Changing an antibody Fv against ThiS

The starting design is an antibody Fv that sits across strands and loops of ThiS, a thiamine biosynthesis protein from Ruminobacter. Its heavy chain (HC) and light chain (LC) are each numbered sequentially.

Target: MIVFVNDEKVETSASSLEELLSGLQGLPEYYSVAVNDEIVPRGTYASCVLKENDCITVFAFMQGG

Starting design: VH: QVQLVQSGAEVKKPGASVKVSCKAFGYTSIGYSIHWVRQAPGQGLEWVGWISMAPDDTNYAQKFQGRVTMTRDTSISTAYMELSRLRSDDTAVYYCARRLPGMISLAIWGQGTMVTVSS VL: DIQMTQSPSSVSASVGDRVTIACRASESIDFFLNWYQQRPGKAPQLLIYAASNLQSGVPSRFSGSGSGTDFTLTINSLQPEDFATYYCQQYITALTTFGGGTKLEIK

This is the structural model for those sequences.
Amino acid sequence: MIVFVNDEKVETSASSLEELLSGLQGLPEYYSVAVNDEIVPRGTYASCVLKENDCITVFAFMQGG
Amino acid sequence: QVQLVQSGAEVKKPGASVKVSCKAFGYTSIGYSIHWVRQAPGQGLEWVGWISMAPDDTNYAQKFQGRVTMTRDTSISTAYMELSRLRSDDTAVYYCARRLPGMISLAIWGQGTMVTVSS
Amino acid sequence: DIQMTQSPSSVSASVGDRVTIACRASESIDFFLNWYQQRPGKAPQLLIYAASNLQSGVPSRFSGSGSGTDFTLTINSLQPEDFATYYCQQYITALTTFGGGTKLEIK
Repeated sequence: MIVFVNDEKVETSASSLEELLSGLQGLPEYYSVAVNDEIVPRGTYASCVLKENDCITVFAFMQGG
Repeated sequence: QVQLVQSGAEVKKPGASVKVSCKAFGYTSIGYSIHWVRQAPGQGLEWVGWISMAPDDTNYAQKFQGRVTMTRDTSISTAYMELSRLRSDDTAVYYCARRLPGMISLAIWGQGTMVTVSS
Repeated sequence: DIQMTQSPSSVSASVGDRVTIACRASESIDFFLNWYQQRPGKAPQLLIYAASNLQSGVPSRFSGSGSGTDFTLTINSLQPEDFATYYCQQYITALTTFGGGTKLEIK
């Protein structure tokens, strides 16, 4: 299926957000993820089912402790 | 450099409709959303809604449900917002805005379109 | 809908002063809060994202803090160009909302 990660087209066989993220290169050590501008809570990535043309934003933030 | 350019000012009578355009220039991809935000004279920012440029999806603030329609033409990188059954309190500057890649915050804003509704 | 309440609605200060602006969410938004600066007659500009991260090109006299429901924007050593209105925005949901704004006037 086709999804968009940080506005770049990605062809993937992943069915969940967790699968997709595990296959990506260059992810920052600390990040958050939104799907179609909705924040996905940490710990729910495996249950987040991807759909064709989903817009996925992976963004870094300053780490807290 | 990404830039959003909006259509010109509009003067409308109560009960009419207005359609504002927002054209993207520079390096852009279709995997982003366009947000619409308005500001009445002397007032704060009010989110109207957004439209996805890739998945065919829209989301409107409850206040505008049934009166606003957002559409897109990806072949010319343009988003549209149409507001119907205009009232005098719809007088505002209407902005389009988008995020940069790797950001979720609205970093790129159009210049605004003044819509005046008067009898 | 998540309501965002800003205080004060306006503040007057002198060049060189330290100014603090508050933003409160009606429910927890974690750190998913933006601050925008809007100068008279201009579109808003992103100032701070994720509560505390300065956008590129923003002077270091600006800082943000907070998480959950209570957030602050601080301007150290106020400059004449900081005369503007400041807005917070939550983005934890796709139904994003803005605070009512804080107008900063220079005495």

HC R98 and R99 form salt bridges with target D7 and D37, respectively, and HC S33 and H35 also hydrogen-bond to that D37. HC I104 and LC F32 rest against target F59. All structures and binding effects here come from computation, not measurement.

What happens when HC Y32L, LC F31I and LC F32M are combined?

Prediction: The design is inferior to the start by the score. LC F31 lay against target F61, and LC F32 against target S32, I39 and F59, but the variant cannot be placed reliably. Losing aromatic surface may hurt, though no single change can be blamed.

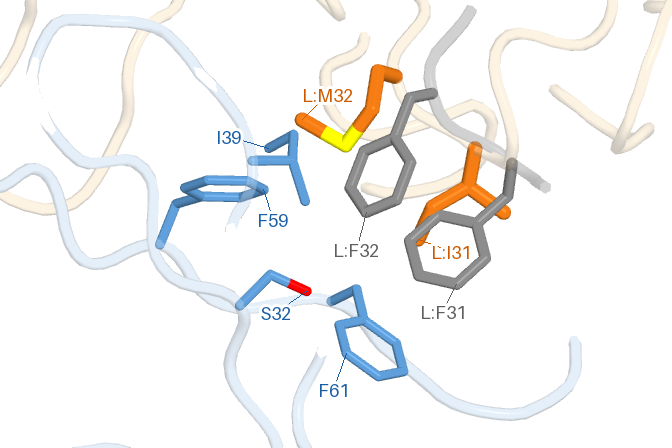
LC F31I and F32M with target S32, I39, F59 and F61, old side chains in gray, new in orange and target in blue. Here and below, any dashes link polar atoms that lie close in one sampled model; some don't hold up in repeat predictions, and the text doesn't count them.

How does the framework change LC Y49W fare?

Prediction: It is about level with the start. The larger ring settles against target A60, which tyrosine only grazed, while LC A94 loses its backbone hydrogen bond to target E38. The change is not kept.

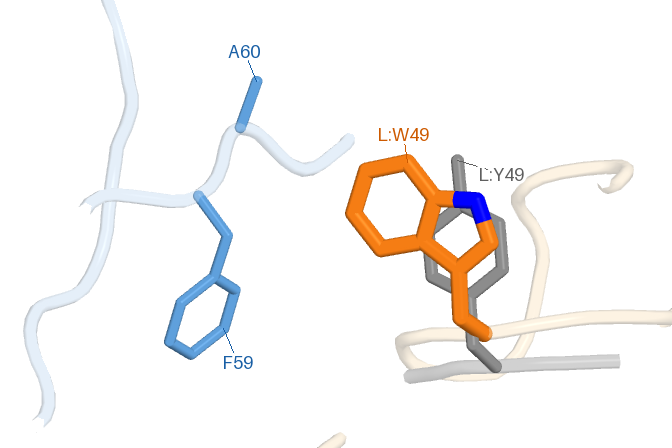
LC Y49W with target F59 and A60.

What does HC Y32R do in CDR-H1?

Prediction: The score hardly moves, and the start remains the running best. Tyrosine brushed target D7 and C55. Arginine leans on that aspartate without forming a salt bridge, and the LC A94 hydrogen bond again disappears.

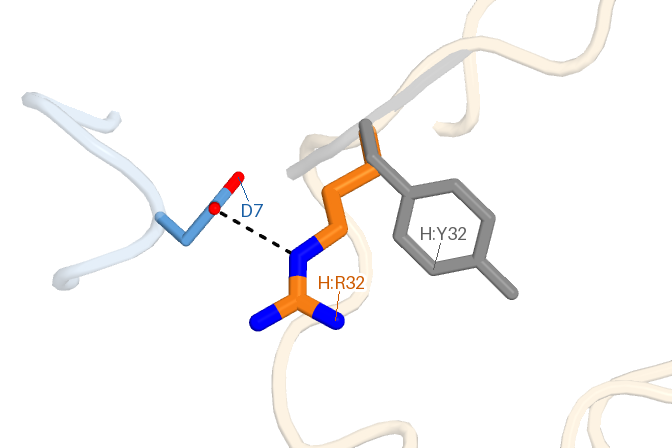
HC Y32R with target D7.

What about HC S52N in CDR-H2?

Prediction: Superior by the score, this becomes the running best. Serine scarcely reached target C55, whereas asparagine packs there and hydrogen-bonds to target N36. The amide's extra reach may outweigh losing the LC A94 bond.

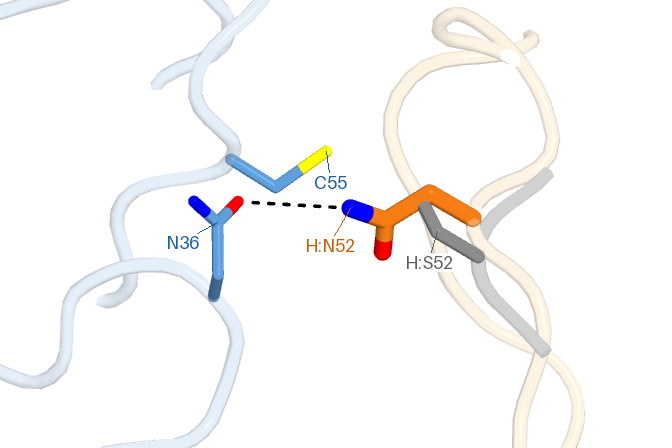
HC S52N with target N36 and C55.

How does HC S33L in CDR-H1 compare?

Prediction: It is superior by the score and is kept. Leucine trades serine's hydrogen bond to target D37 for packing across target N36, D37 and C55, while HC N52 and A54 gain contact with target N53. Filling this space seems worth more than the bond.

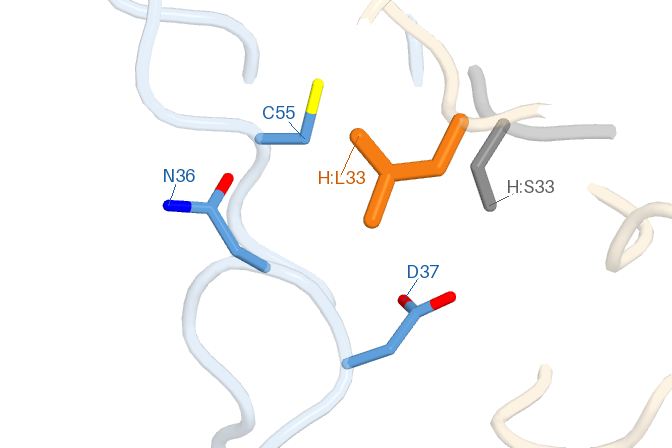
HC S33L with target N36, D37 and C55.

What follows from HC I104Y in CDR-H3?

Prediction: The design is inferior by the score, so isoleucine stays. Tyrosine retains the packing on target I39 and F59, adds target A34 and D37, and bonds to the latter's backbone. However, LC Y91 loses target I39, so the bulkier ring may disturb its neighbours.

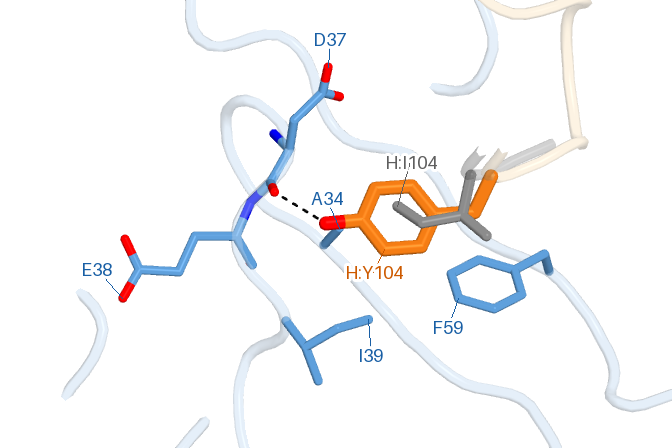
HC I104Y with target A34, D37, I39 and F59.

Where does HC G31L in CDR-H1 land?

Prediction: It is inferior by the score and is dropped. Glycine skimmed target F4, D7 and C55, while leucine finds no lasting partner. HC S29 also loses its bond to the target D7 backbone, suggesting that a side chain here shifts the loop.

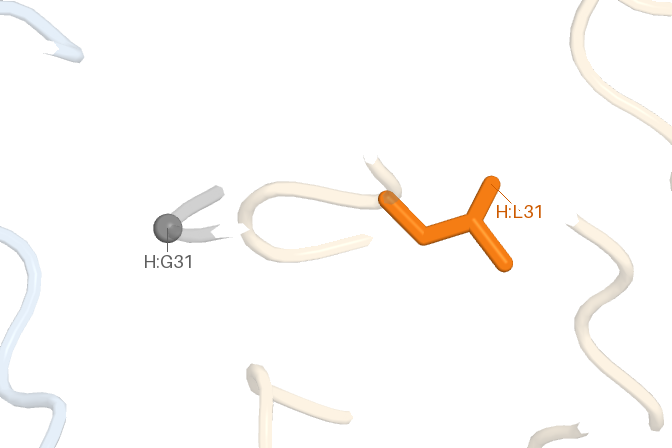
HC G31L, with the old binder laid onto the new pose.

What is the effect of LC N53S in CDR-L2?

Prediction: The two designs roughly tie, and asparagine stays. In the running best it only grazes target M62, and serine is similarly loose against target M62 and Q63, so little seems at stake.

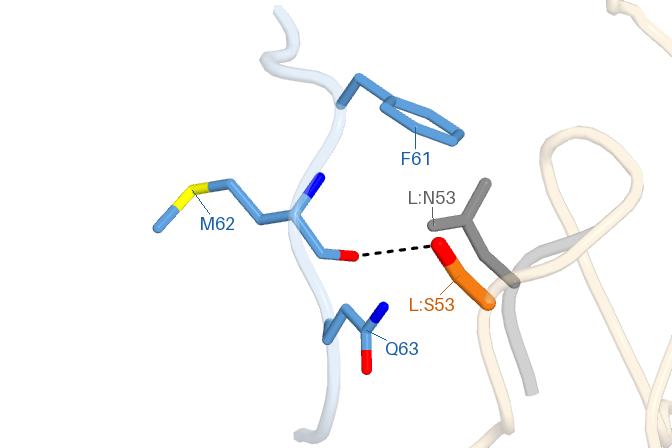
LC N53S with target F61, M62 and Q63.

How does HC R99D in CDR-H3 turn out?

Prediction: It is far inferior by the score and is discarded. Arginine formed a salt bridge with target D37, and with aspartate no dependable binding pose emerges. Setting acid against acid probably turns attraction into repulsion.

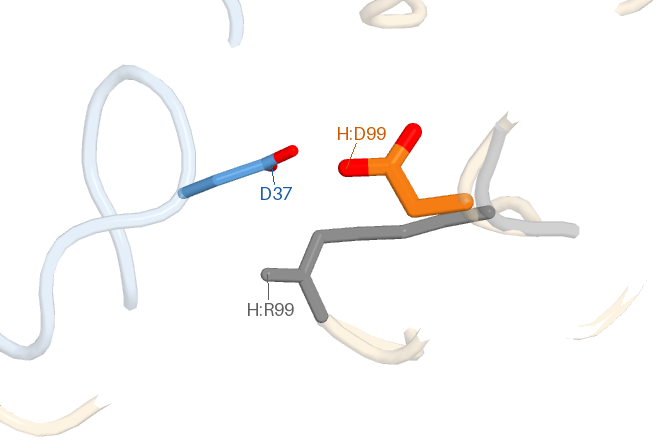
HC R99D laid onto the earlier design's pose, with target D37.

What happens with HC N52G?

Prediction: The score is essentially unchanged, and asparagine stays. Its bond to the target N53 backbone goes, and glycine makes no stable contact. New contacts from HC G31 and Y32 to target D7, and HC M53 to target F4, may compensate, so the amide appears dispensable in this setting.

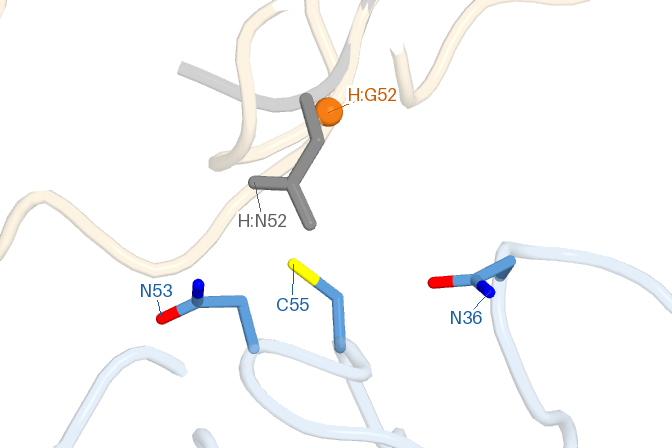
HC N52G with target N36, N53 and C55.

What does HC R99E do?

Prediction: By the score it is far inferior, so arginine remains. The salt bridge to target D37 is no longer possible, and the placement becomes uncertain. Glutamate is longer than aspartate yet fares similarly, which points to charge more than reach.

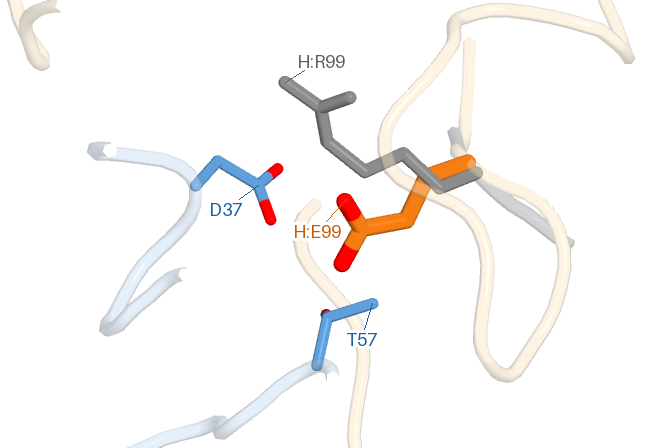
HC R99E laid onto the earlier design's pose, with target D37 and T57.

How does HC P55S in CDR-H2 fare?

Prediction: Far superior by the score, it becomes the running best. Proline pressed on target N53, whereas serine only brushes target E52 and N53, so its own contacts do not explain the gain. Removing proline may relax the loop, since HC N52 regains its hydrogen bond to target N36.

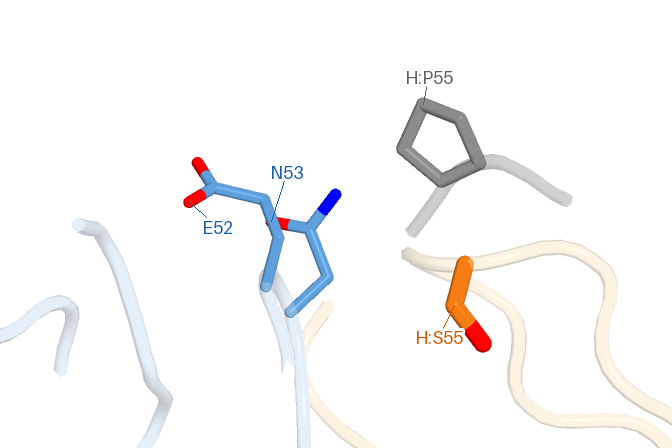
HC P55S with target E52 and N53.

What about LC I92L in CDR-L3?

Prediction: It scores about the same and is not adopted. Both isomers pack against target I39, which seems sufficient even though a backbone hydrogen bond to that residue is lost.

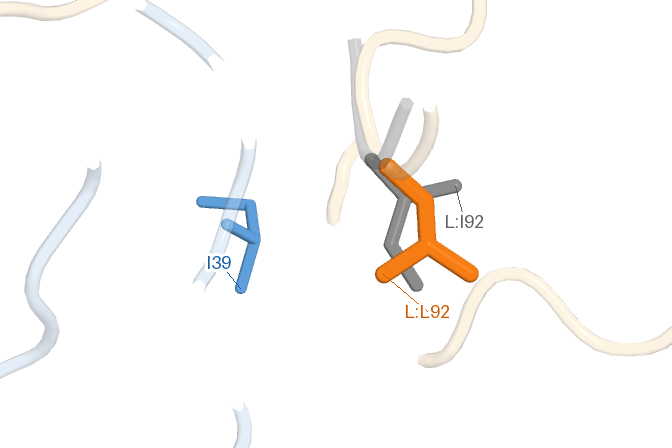
LC I92L with target I39.

What comes of HC S55Y, HC P101H and LC A94L together?

Prediction: The combination is far inferior by the score and is dropped. Tyrosine turns a light touch on target E52 into a bond to its backbone. Histidine keeps proline's packing on target D7 and adds bonds to target N6 and D7, while leucine, like alanine, meets target E38. But HC N52 loses its bond to target N36, and LC I92 its packing on target I39. Added bulk may unsettle the fit, though no change is tested alone.

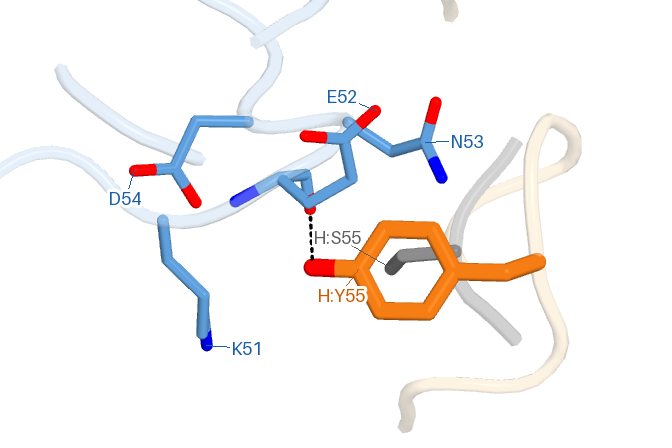
HC S55Y with target K51, E52, N53 and D54.

How does LC F32Y in CDR-L1 compare?

Prediction: It is on a par with the running best, which stands. The ring still covers target S32, I39 and F59, and a new hydrogen bond to that serine brings no evident benefit.

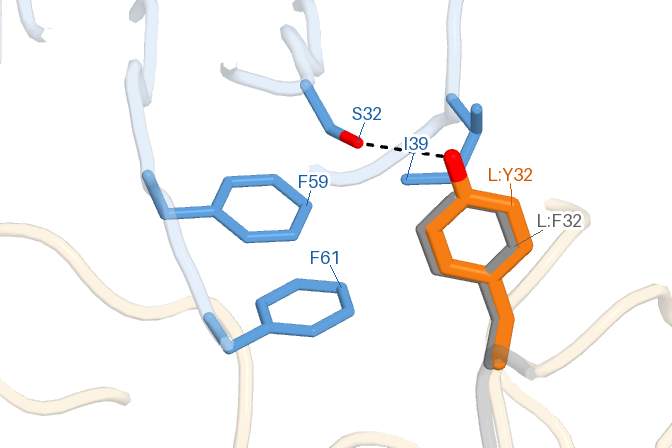
LC F32Y with target S32, I39, F59 and F61.

What do HC D56G, HC S105A and LC A50I do together?

Prediction: The design is superior by the score, and all three are kept. Neither HC position holds a persistent target contact before or after. In CDR-L2, isoleucine meets target F59 where alanine met target F61. Elsewhere, LC Y91 gains a hydrogen bond to target D37, and HC D57 no longer sits near the like-charged target D54. Hydrophobic packing and reduced repulsion may both help, but the credit cannot be divided.

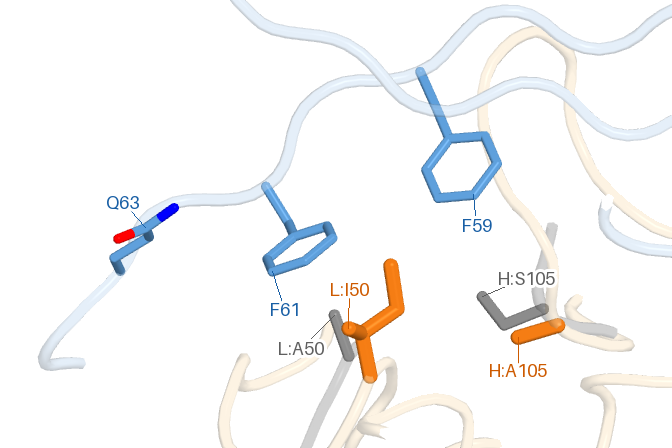
LC A50I and HC S105A with target F59, F61 and Q63.

The overall best design carries HC S33L, S52N, P55S, D56G and S105A with LC A50I. It is far superior to the start by the score, and its interface is predicted with confidence.

Final design: VH: QVQLVQSGAEVKKPGASVKVSCKAFGYTSIGYLIHWVRQAPGQGLEWVGWINMASGDTNYAQKFQGRVTMTRDTSISTAYMELSRLRSDDTAVYYCARRLPGMIALAIWGQGTMVTVSS VL: DIQMTQSPSSVSASVGDRVTIACRASESIDFFLNWYQQRPGKAPQLLIYIASNLQSGVPSRFSGSGSGTDFTLTINSLQPEDFATYYCQQYITALTTFGGGTKLEIK

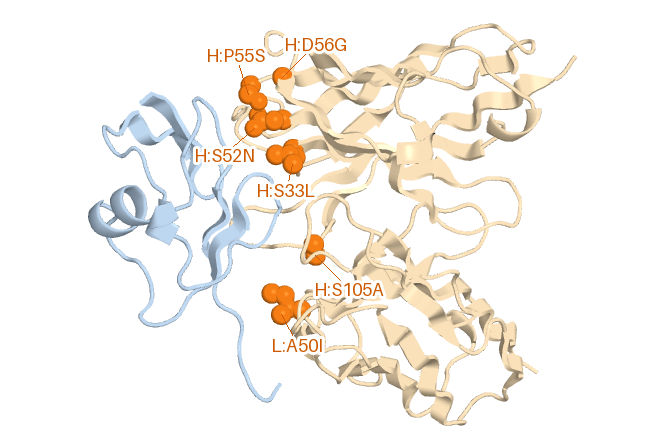
The whole final complex, target pale blue and binder pale orange, with side chains that differ from the start as orange spheres.

Against this target, the predictions favor positive charge facing target D7 and D37, supplied by HC R98 and R99, with hydrogen bonds from HC Y27, HC H35 and LC Y91. They favor leucine at HC 33 over target N36, D37 and C55. Target I39 and F59 suit hydrophobic cover: isoleucine at HC 104, an aromatic ring at LC 32, a branched side chain at LC 92 and possibly isoleucine at LC 50. In CDR-H2 they prefer serine to proline at HC 55, and accept asparagine or glycine at HC 52.

For predicted binding, avoid an acid at HC 99, leucine at HC 31 and tyrosine at HC 104. Be wary of removing the rings at HC 32, LC 31 and LC 32 together, or of enlarging HC 55, HC 101 and LC 94 at once, even when that adds hydrogen bonds.